Antibody Fv variants against mini-ribonuclease 3

The target is mini-ribonuclease 3 from Bacillota.

Target sequence: MHAKGKLDKRKVLLMDPIVLAFIGDAVYSLFVREKFALSSDFKSGKLSEMSASVVSAKAQARFVDEHPEIFTEEEGDVFRRARNAKKPSRAKHSTVSEYNKSTGFEAVLGYLYLTGDEERLDELLALADE

Starting Fv, numbered sequentially along each chain: VH: QVQLQESGPGLVKPSETLSLTCTVSGFSVSIHSLHWVRQAPGKGLEWLGVIYVKGNTYYNTPFTSRLTISVDTSKNQFSLKLSSVTAADTAVYYCARLSFFGFLHWGQGTLVTVSS VL: EIVLTQSPDFQSVTPKEKVTITCRASQSVSFNLHWYQQKPDQSPKLLIKHAFILQSGIPSRFSGSGSGTDFTLTINSLEAEDAATYYCQQNDDRLFTFGQGTKLEIK

Folding the sequences together gives this model.
Amino acid sequence: MHAKGKLDKRKVLLMDPIVLAFIGDAVYSLFVREKFALSSDFKSGKLSEMSASVVSAKAQARFVDEHPEIFTEEEGDVFRRARNAKKPSRAKHSTVSEYNKSTGFEAVLGYLYLTGDEERLDELLALADE
Amino acid sequence: QVQLQESGPGLVKPSETLSLTCTVSGFSVSIHSLHWVRQAPGKGLEWLGVIYVKGNTYYNTPFTSRLTISVDTSKNQFSLKLSSVTAADTAVYYCARLSFFGFLHWGQGTLVTVSS
Amino acid sequence: EIVLTQSPDFQSVTPKEKVTITCRASQSVSFNLHWYQQKPDQSPKLLIKHAFILQSGIPSRFSGSGSGTDFTLTINSLEAEDAATYYCQQNDDRLFTFGQGTKLEIK
Repeated sequence: MHAKGKLDKRKVLLMDPIVLAFIGDAVYSLFVREKFALSSDFKSGKLSEMSASVVSAKAQARFVDEHPEIFTEEEGDVFRRARNAKKPSRAKHSTVSEYNKSTGFEAVLGYLYLTGDEERLDELLALADE
Repeated sequence: QVQLQESGPGLVKPSETLSLTCTVSGFSVSIHSLHWVRQAPGKGLEWLGVIYVKGNTYYNTPFTSRLTISVDTSKNQFSLKLSSVTAADTAVYYCARLSFFGFLHWGQGTLVTVSS
Repeated sequence: EIVLTQSPDFQSVTPKEKVTITCRASQSVSFNLHWYQQKPDQSPKLLIKHAFILQSGIPSRFSGSGSGTDFTLTINSLEAEDAATYYCQQNDDRLFTFGQGTKLEIK
């Protein structure tokens, strides 16, 4: 896990936005899994089931819709690039629009993670956890 | 650390506007949402609506024409206005904040009576 | 709108008995169902979140189960201080709703 350093912001902005979303998916999943694991004594199968309902493309798209203008200018650029990027498939049980918005959201998380903006990343994760 | 406290007039006349504030501490009004819930005497909890971080709101269906939820960042306060009140709007009004999808933080509640 | 229907509306119970309260949703809410306790003249208190997870500081005699449309709150050995009204609440949809409440009294 990339825990000790920051990548140059310009370099991260040039990355494929789908790859940023790939990283952000793991970041958000870890955050949610940690919350459930620390809140209960359940086994990993149950924790995975409960976590899946919270990290779904539908749930992430709802968060985006409920929080217009939540992103900074830079974050908004990352969001739009990832939302608008051509994708090979969509998440099961979501519309194309929901899947695209979730990809945008996850790309912002991946961007913040790779650039080491921990305070802003924690802020967005806390809001999504409401 | 998170604290919420409702305040406002305890008595409101029919047809007038009920106006309440929720004063918060332990978090910034600019980075967290806030919900309002009410409870008529002897009745259950009724969710009224939410104001999100950047000021977008969503209201429970019966209240869409009468309810306004707002925020004042300079005072670290949220506000609720309910217009054209009747006796049916007599209730204890709570402000509440989510933590890990549950309402963990509630104000103490304030009773508002609608009476002539 | 997702309607939550609790059962029973009222129950008079003896200390140390097992108490079961149900909440039925008009459509699936997955695991996005939460339970609250409210004593007279107090704010609601979060007991259980995500159907199963006991909130910090809540006694282990409380537990929750279910998913989808059918949920249960259980008090395994009722204590006198558990006399209260209990509510379920869902946030699967942005229009949050509460159940009508279940009042428990001690015989």

Every structure and effect on binding here is a computed guess, presumably a reasonable one, rather than a measurement.

The first mutant is L:N32→F (L: and H: mark the binder's light and heavy chains, and target residues have no prefix). Per the model, binding moves sharply downward relative to the start. L:N32, in CDR-L1, only grazes S53, and with a bulky ring in place of its small amide, the Fv has no reliable placement on the target. That leaves no new contacts to explain the drop, and the start remains the running best.

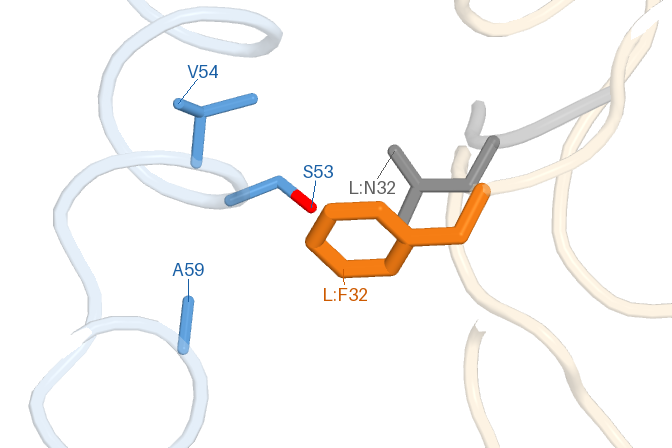
L:N32→F, with the old side chain in gray, the new one in orange, and target residues S53, V54 and A59 in blue. These views use one predicted model apiece and draw its polar contacts as dashes; the text follows the consensus of the predictions, so the two can differ.

Consider H:F100→V together with L:F31→Y. Relative to the running best, predicted affinity is greatly lowered. H:F100 in CDR-H3 lies against K35, F36 and D129 and shares a backbone hydrogen bond with D129, while L:F31 rests on E49 and M50. The mutant replaces one ring with a short branched side chain and adds a hydroxyl to the other. Its docking is uncertain, and neither edit can be blamed alone.

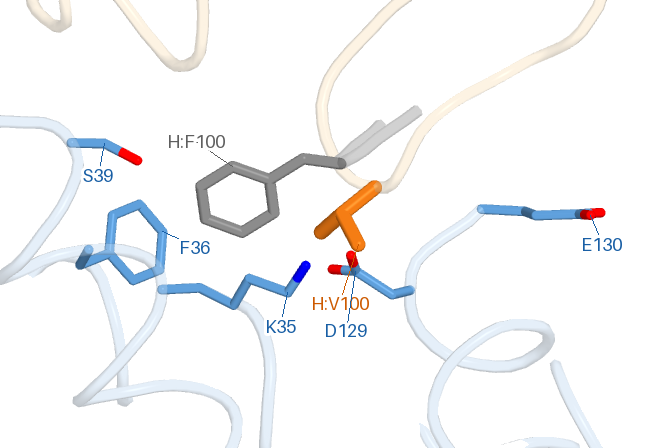
H:F100→V laid onto the earlier design's pose, with target residues K35, F36, S39, D129 and E130.

H:V53→R is predicted to be strongly unfavorable against this target. The CDR-H2 valine makes a hydrophobic contact with L127, whereas the arginine mutant yields no trustworthy complex. A long, charged side chain is plausibly a poor partner for that leucine, and valine stays.

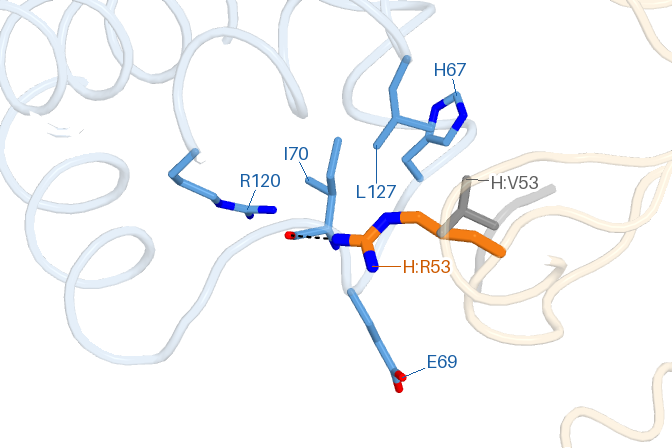
H:V53→R, with target residues H67, E69, I70, R120 and L127.

After H:H32→Y, modelled binding falls far below the running best. The CDR-H1 histidine hydrogen-bonds to E130, and the tyrosine version cannot be placed with confidence. Tyrosine can also donate a hydrogen bond, but its hydroxyl sits farther from the backbone, so it may overshoot the carboxylate.

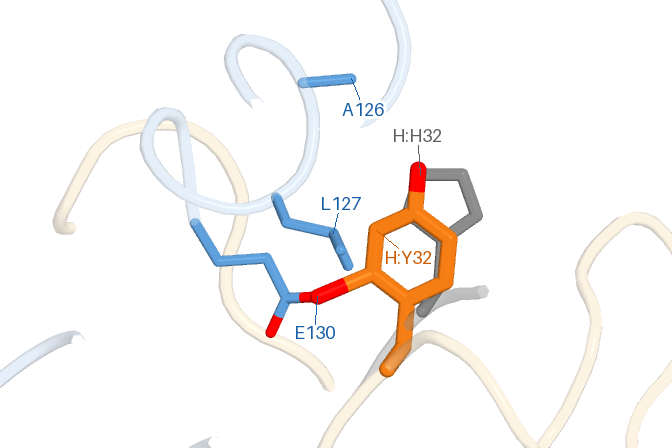
H:H32→Y, with target residues A126, L127 and E130.

Take H:Y52→W. Expected affinity is much lower than for the running best. This CDR-H2 tyrosine lies against E66 and H67 and hydrogen-bonds to E66. Tryptophan gives no dependable pose, perhaps because it needs more room and lacks the hydroxyl that suits a glutamate.

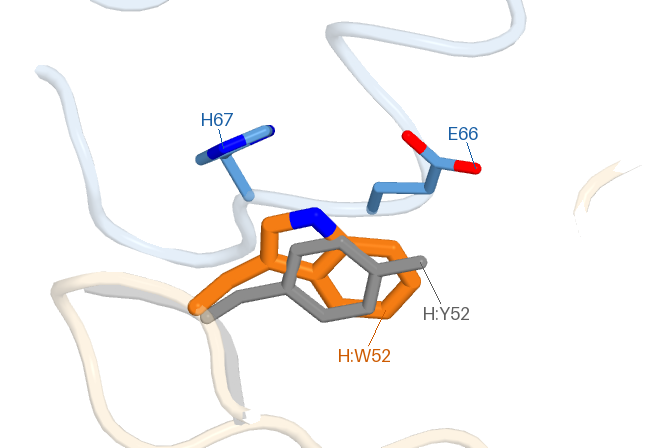
H:Y52→W laid onto the earlier design's pose, with target residues E66 and H67.

Pairing L:H50→I with L:R94→K comes out strongly unfavorable in the prediction. Beforehand, L:H50 in CDR-L2 touches F36, and L:R94 in CDR-L3 lies along R62. Afterward, the binding mode is unresolved. Both edits remove a flat group suited to stacking, which could matter, but their effects cannot be separated. The start is still the running best.

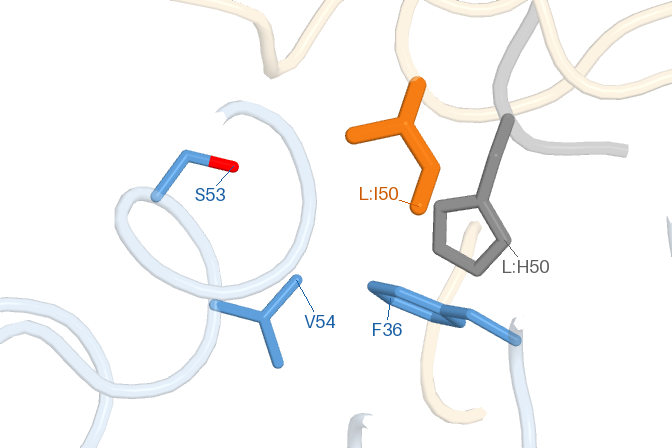
L:H50→I, with target residues F36, S53 and V54.

Per the model, binding after H:F100→S moves upward relative to the running best. Serine gives up the ring's packing against K35, F36 and D129, keeps the backbone hydrogen bond with D129, and adds a side-chain hydrogen bond to that aspartate. Elsewhere, L:F52 picks up K46. The likely lesson is that a small donor next to a carboxylate can be worth more than a large hydrophobic surface. This edit is carried forward.

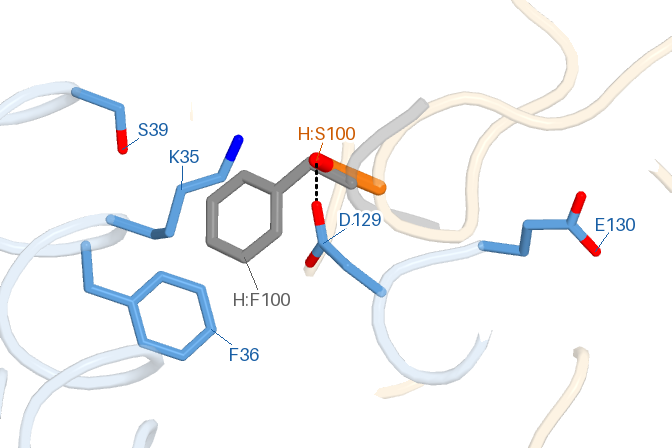
H:F100→S, with target residues K35, F36, S39, D129 and E130.

Consider H:V53→L plus L:R94→L. Relative to the new running best, computed affinity is greatly lowered. H:V53 sits on L127, while L:R94 now only brushes R62 and E66, and the double mutant has no convincing placement. Leucine may be too long for the valine's spot, or removing a positive charge near E66 may hurt. The pair cannot distinguish these, and both edits are dropped.

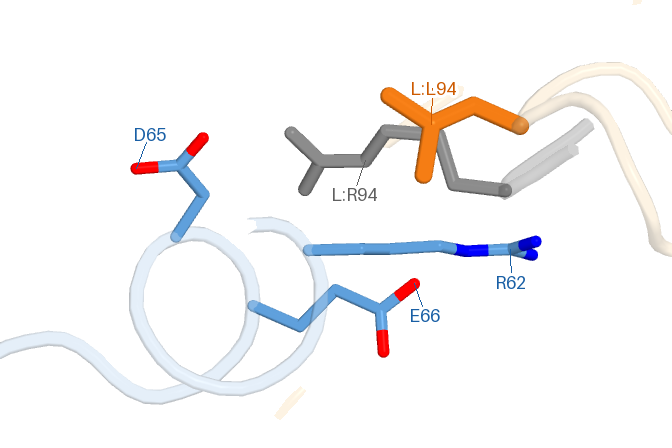
L:R94→L, with target residues R62, D65 and E66.

For H:Y52→H with H:F101→T, the predicted effect is strongly unfavorable. Histidine still touches E66 but loses the tyrosine's hydrogen bond to it, along with the H67 contact. In CDR-H3, H:F101 packs against V54, D129 and E130, whereas threonine merely skims D129 and E130. Both smaller side chains seem to fall short of their partners, though each one's share of the loss is unknown.

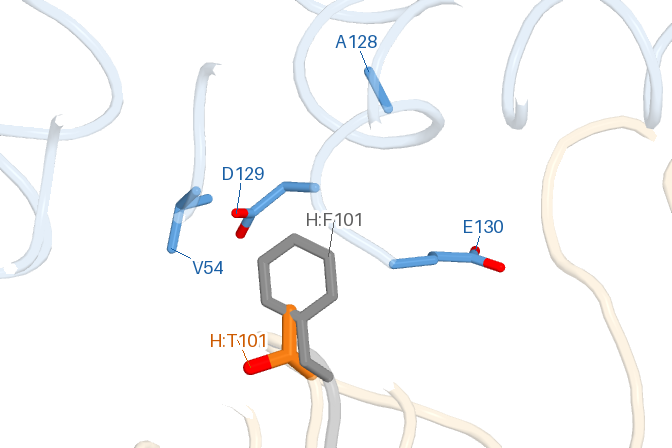
H:F101→T, with target residues V54, A128, D129 and E130.

With H:F101→L alone, modelled binding moves far downward from the running best. Leucine loses V54 and makes only glancing contact with K35, D129 and E130. The effect also spreads: the H:S33 backbone loses its hydrogen bond to E130, H:N56 loses its bond to the E66 backbone, and L:F52 leaves K46. Hydrophobicity alone is apparently not enough here, and the ring may help seat the surrounding loops. Phenylalanine stays.

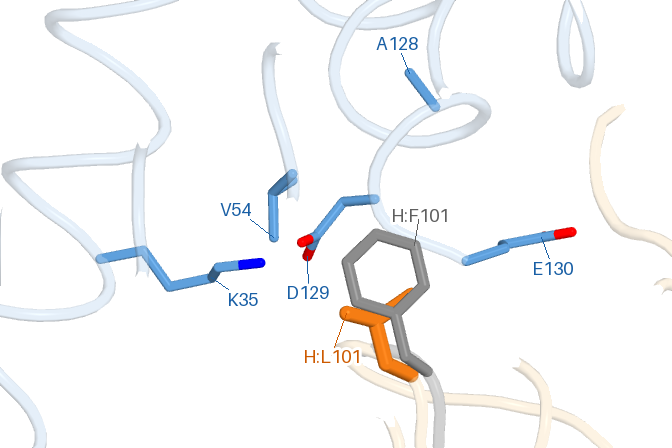
H:F101→L, with target residues K35, V54, A128, D129 and E130.

Take L:N91→E. Predicted affinity is greatly lowered relative to the running best. L:N91 in CDR-L3 hydrogen-bonds to R62 through its backbone, and the glutamate mutant finds no reliable pose. A backbone bond could in principle survive the swap, so that contact does not explain the result. One possibility is that extra negative charge is unwelcome near E130.

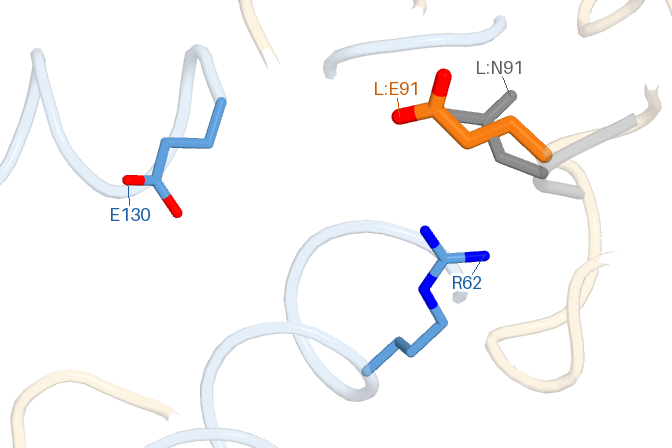
L:N91→E laid onto the earlier design's pose, with target residues R62 and E130.

H:I31→F has essentially no predicted effect on binding. The CDR-H1 isoleucine lies at the edge of contact with E123, L127 and E130, and phenylalanine settles against E123. Laying a ring on a glutamate presumably earns little, and the running best keeps isoleucine.

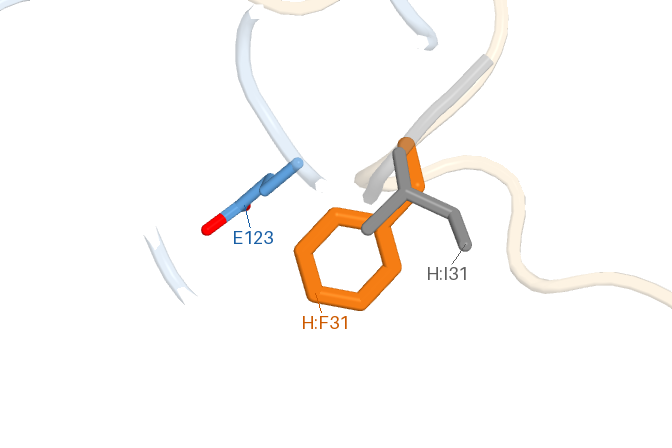
H:I31→F, with target residue E123.

After L:F52→L, the model moves binding upward relative to the running best. The CDR-L2 phenylalanine touches F42 and K46. Leucine keeps both and adds M50, which nearby L:H50 now contacts as well. A branched aliphatic side chain probably fits this largely hydrophobic patch more closely than a flat ring does. The edit joins H:F100→S in the running best.

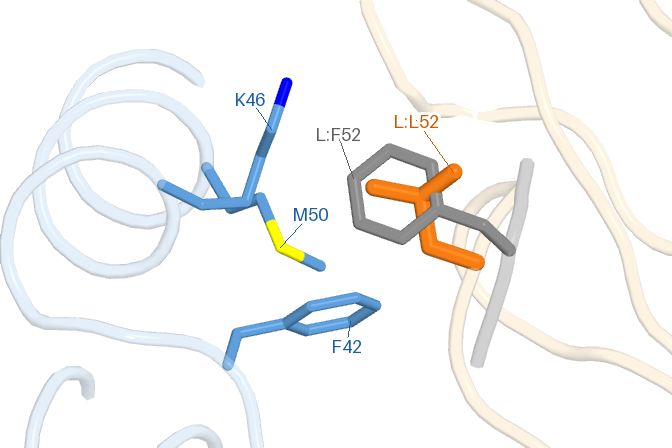
L:F52→L, with target residues F42, K46 and M50.

Consider H:I31→K together with L:N32→F. Relative to the running best, predicted affinity is raised. The lysine only grazes L127 and E130, much as isoleucine does. L:N32 has no consistent partner at this stage, whereas phenylalanine packs against S53 and V54. Elsewhere, H:F101 gains a backbone-to-backbone hydrogen bond with E130, and H:Y52 loses H67. Both edits are carried forward.

It is tempting to credit the new ring, but L:N32→F alone is predicted to be far worse in the starting design. The difference could come from the accompanying lysine, from H:F100→S or L:F52→L, or from some combination, and these mutants do not tell us which.

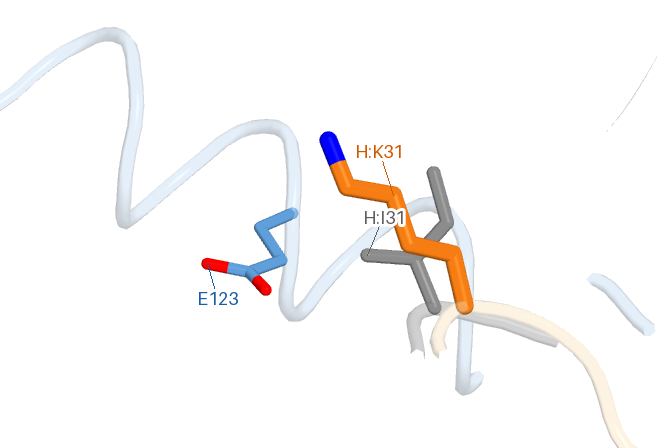
H:I31→K, with target residue E123.

L:S30→Q is computed to be about neutral against the target. The CDR-L1 serine hardly reaches S53, while the longer glutamine rests against it, but L:H50 loses its hydrogen bond to that same residue. The gain and loss may cancel, and the edit is not kept.

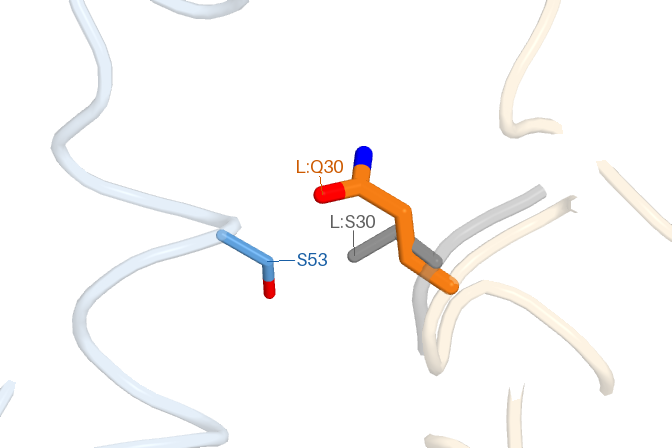
L:S30→Q, with target residue S53.

The best design overall therefore carries H:I31→K, H:F100→S, L:N32→F and L:F52→L. It is predicted to bind far better than the start, with a confidently modelled interface.

Final sequence: VH: QVQLQESGPGLVKPSETLSLTCTVSGFSVSKHSLHWVRQAPGKGLEWLGVIYVKGNTYYNTPFTSRLTISVDTSKNQFSLKLSSVTAADTAVYYCARLSSFGFLHWGQGTLVTVSS VL: EIVLTQSPDFQSVTPKEKVTITCRASQSVSFFLHWYQQKPDQSPKLLIKHALILQSGIPSRFSGSGSGTDFTLTINSLEAEDAATYYCQQNDDRLFTFGQGTKLEIK

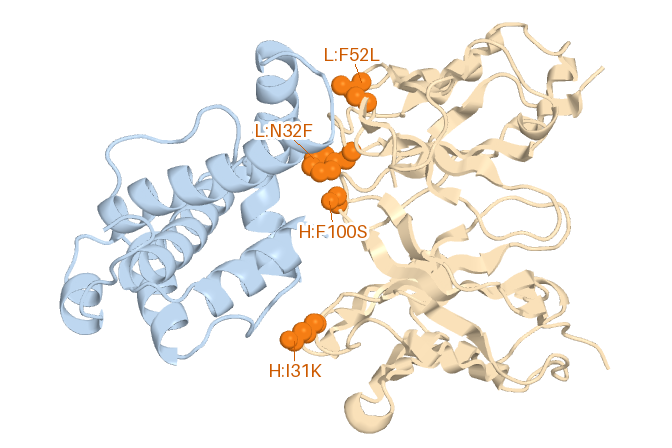
The whole final complex, with the target in pale blue, the binder in pale orange, and side chains that differ from the start as orange spheres.

For this target, the predictions favor hydrogen-bond donors around the acidic D129 and E130: histidine at H:32 and serines at H:33 and H:100. Beside them, they favor phenylalanine at H:101, spanning V54 and E130. CDR-H2 does best with tyrosine at H:52 against E66 and a compact valine at H:53 on L127, while H:K54 and H:N56 cover the loop from P68 to I70.

On the light chain, they favor mostly hydrophobic packing over F36, F42 and M50, shared among L:F31, L:H50, L:L52 and L:I53, with leucine preferred to phenylalanine at L:52. The backbone from L:N91 to L:D93 holds R62. A ring at L:32 can cover S53 and V54, but is favored only alongside the other retained edits.

The predictions argue against shrinking H:F101, enlarging the rings at H:32 or H:52, and placing arginine at H:53 or glutamate at L:91. Extra packing from H:31 or L:30 is expected to add little on its own.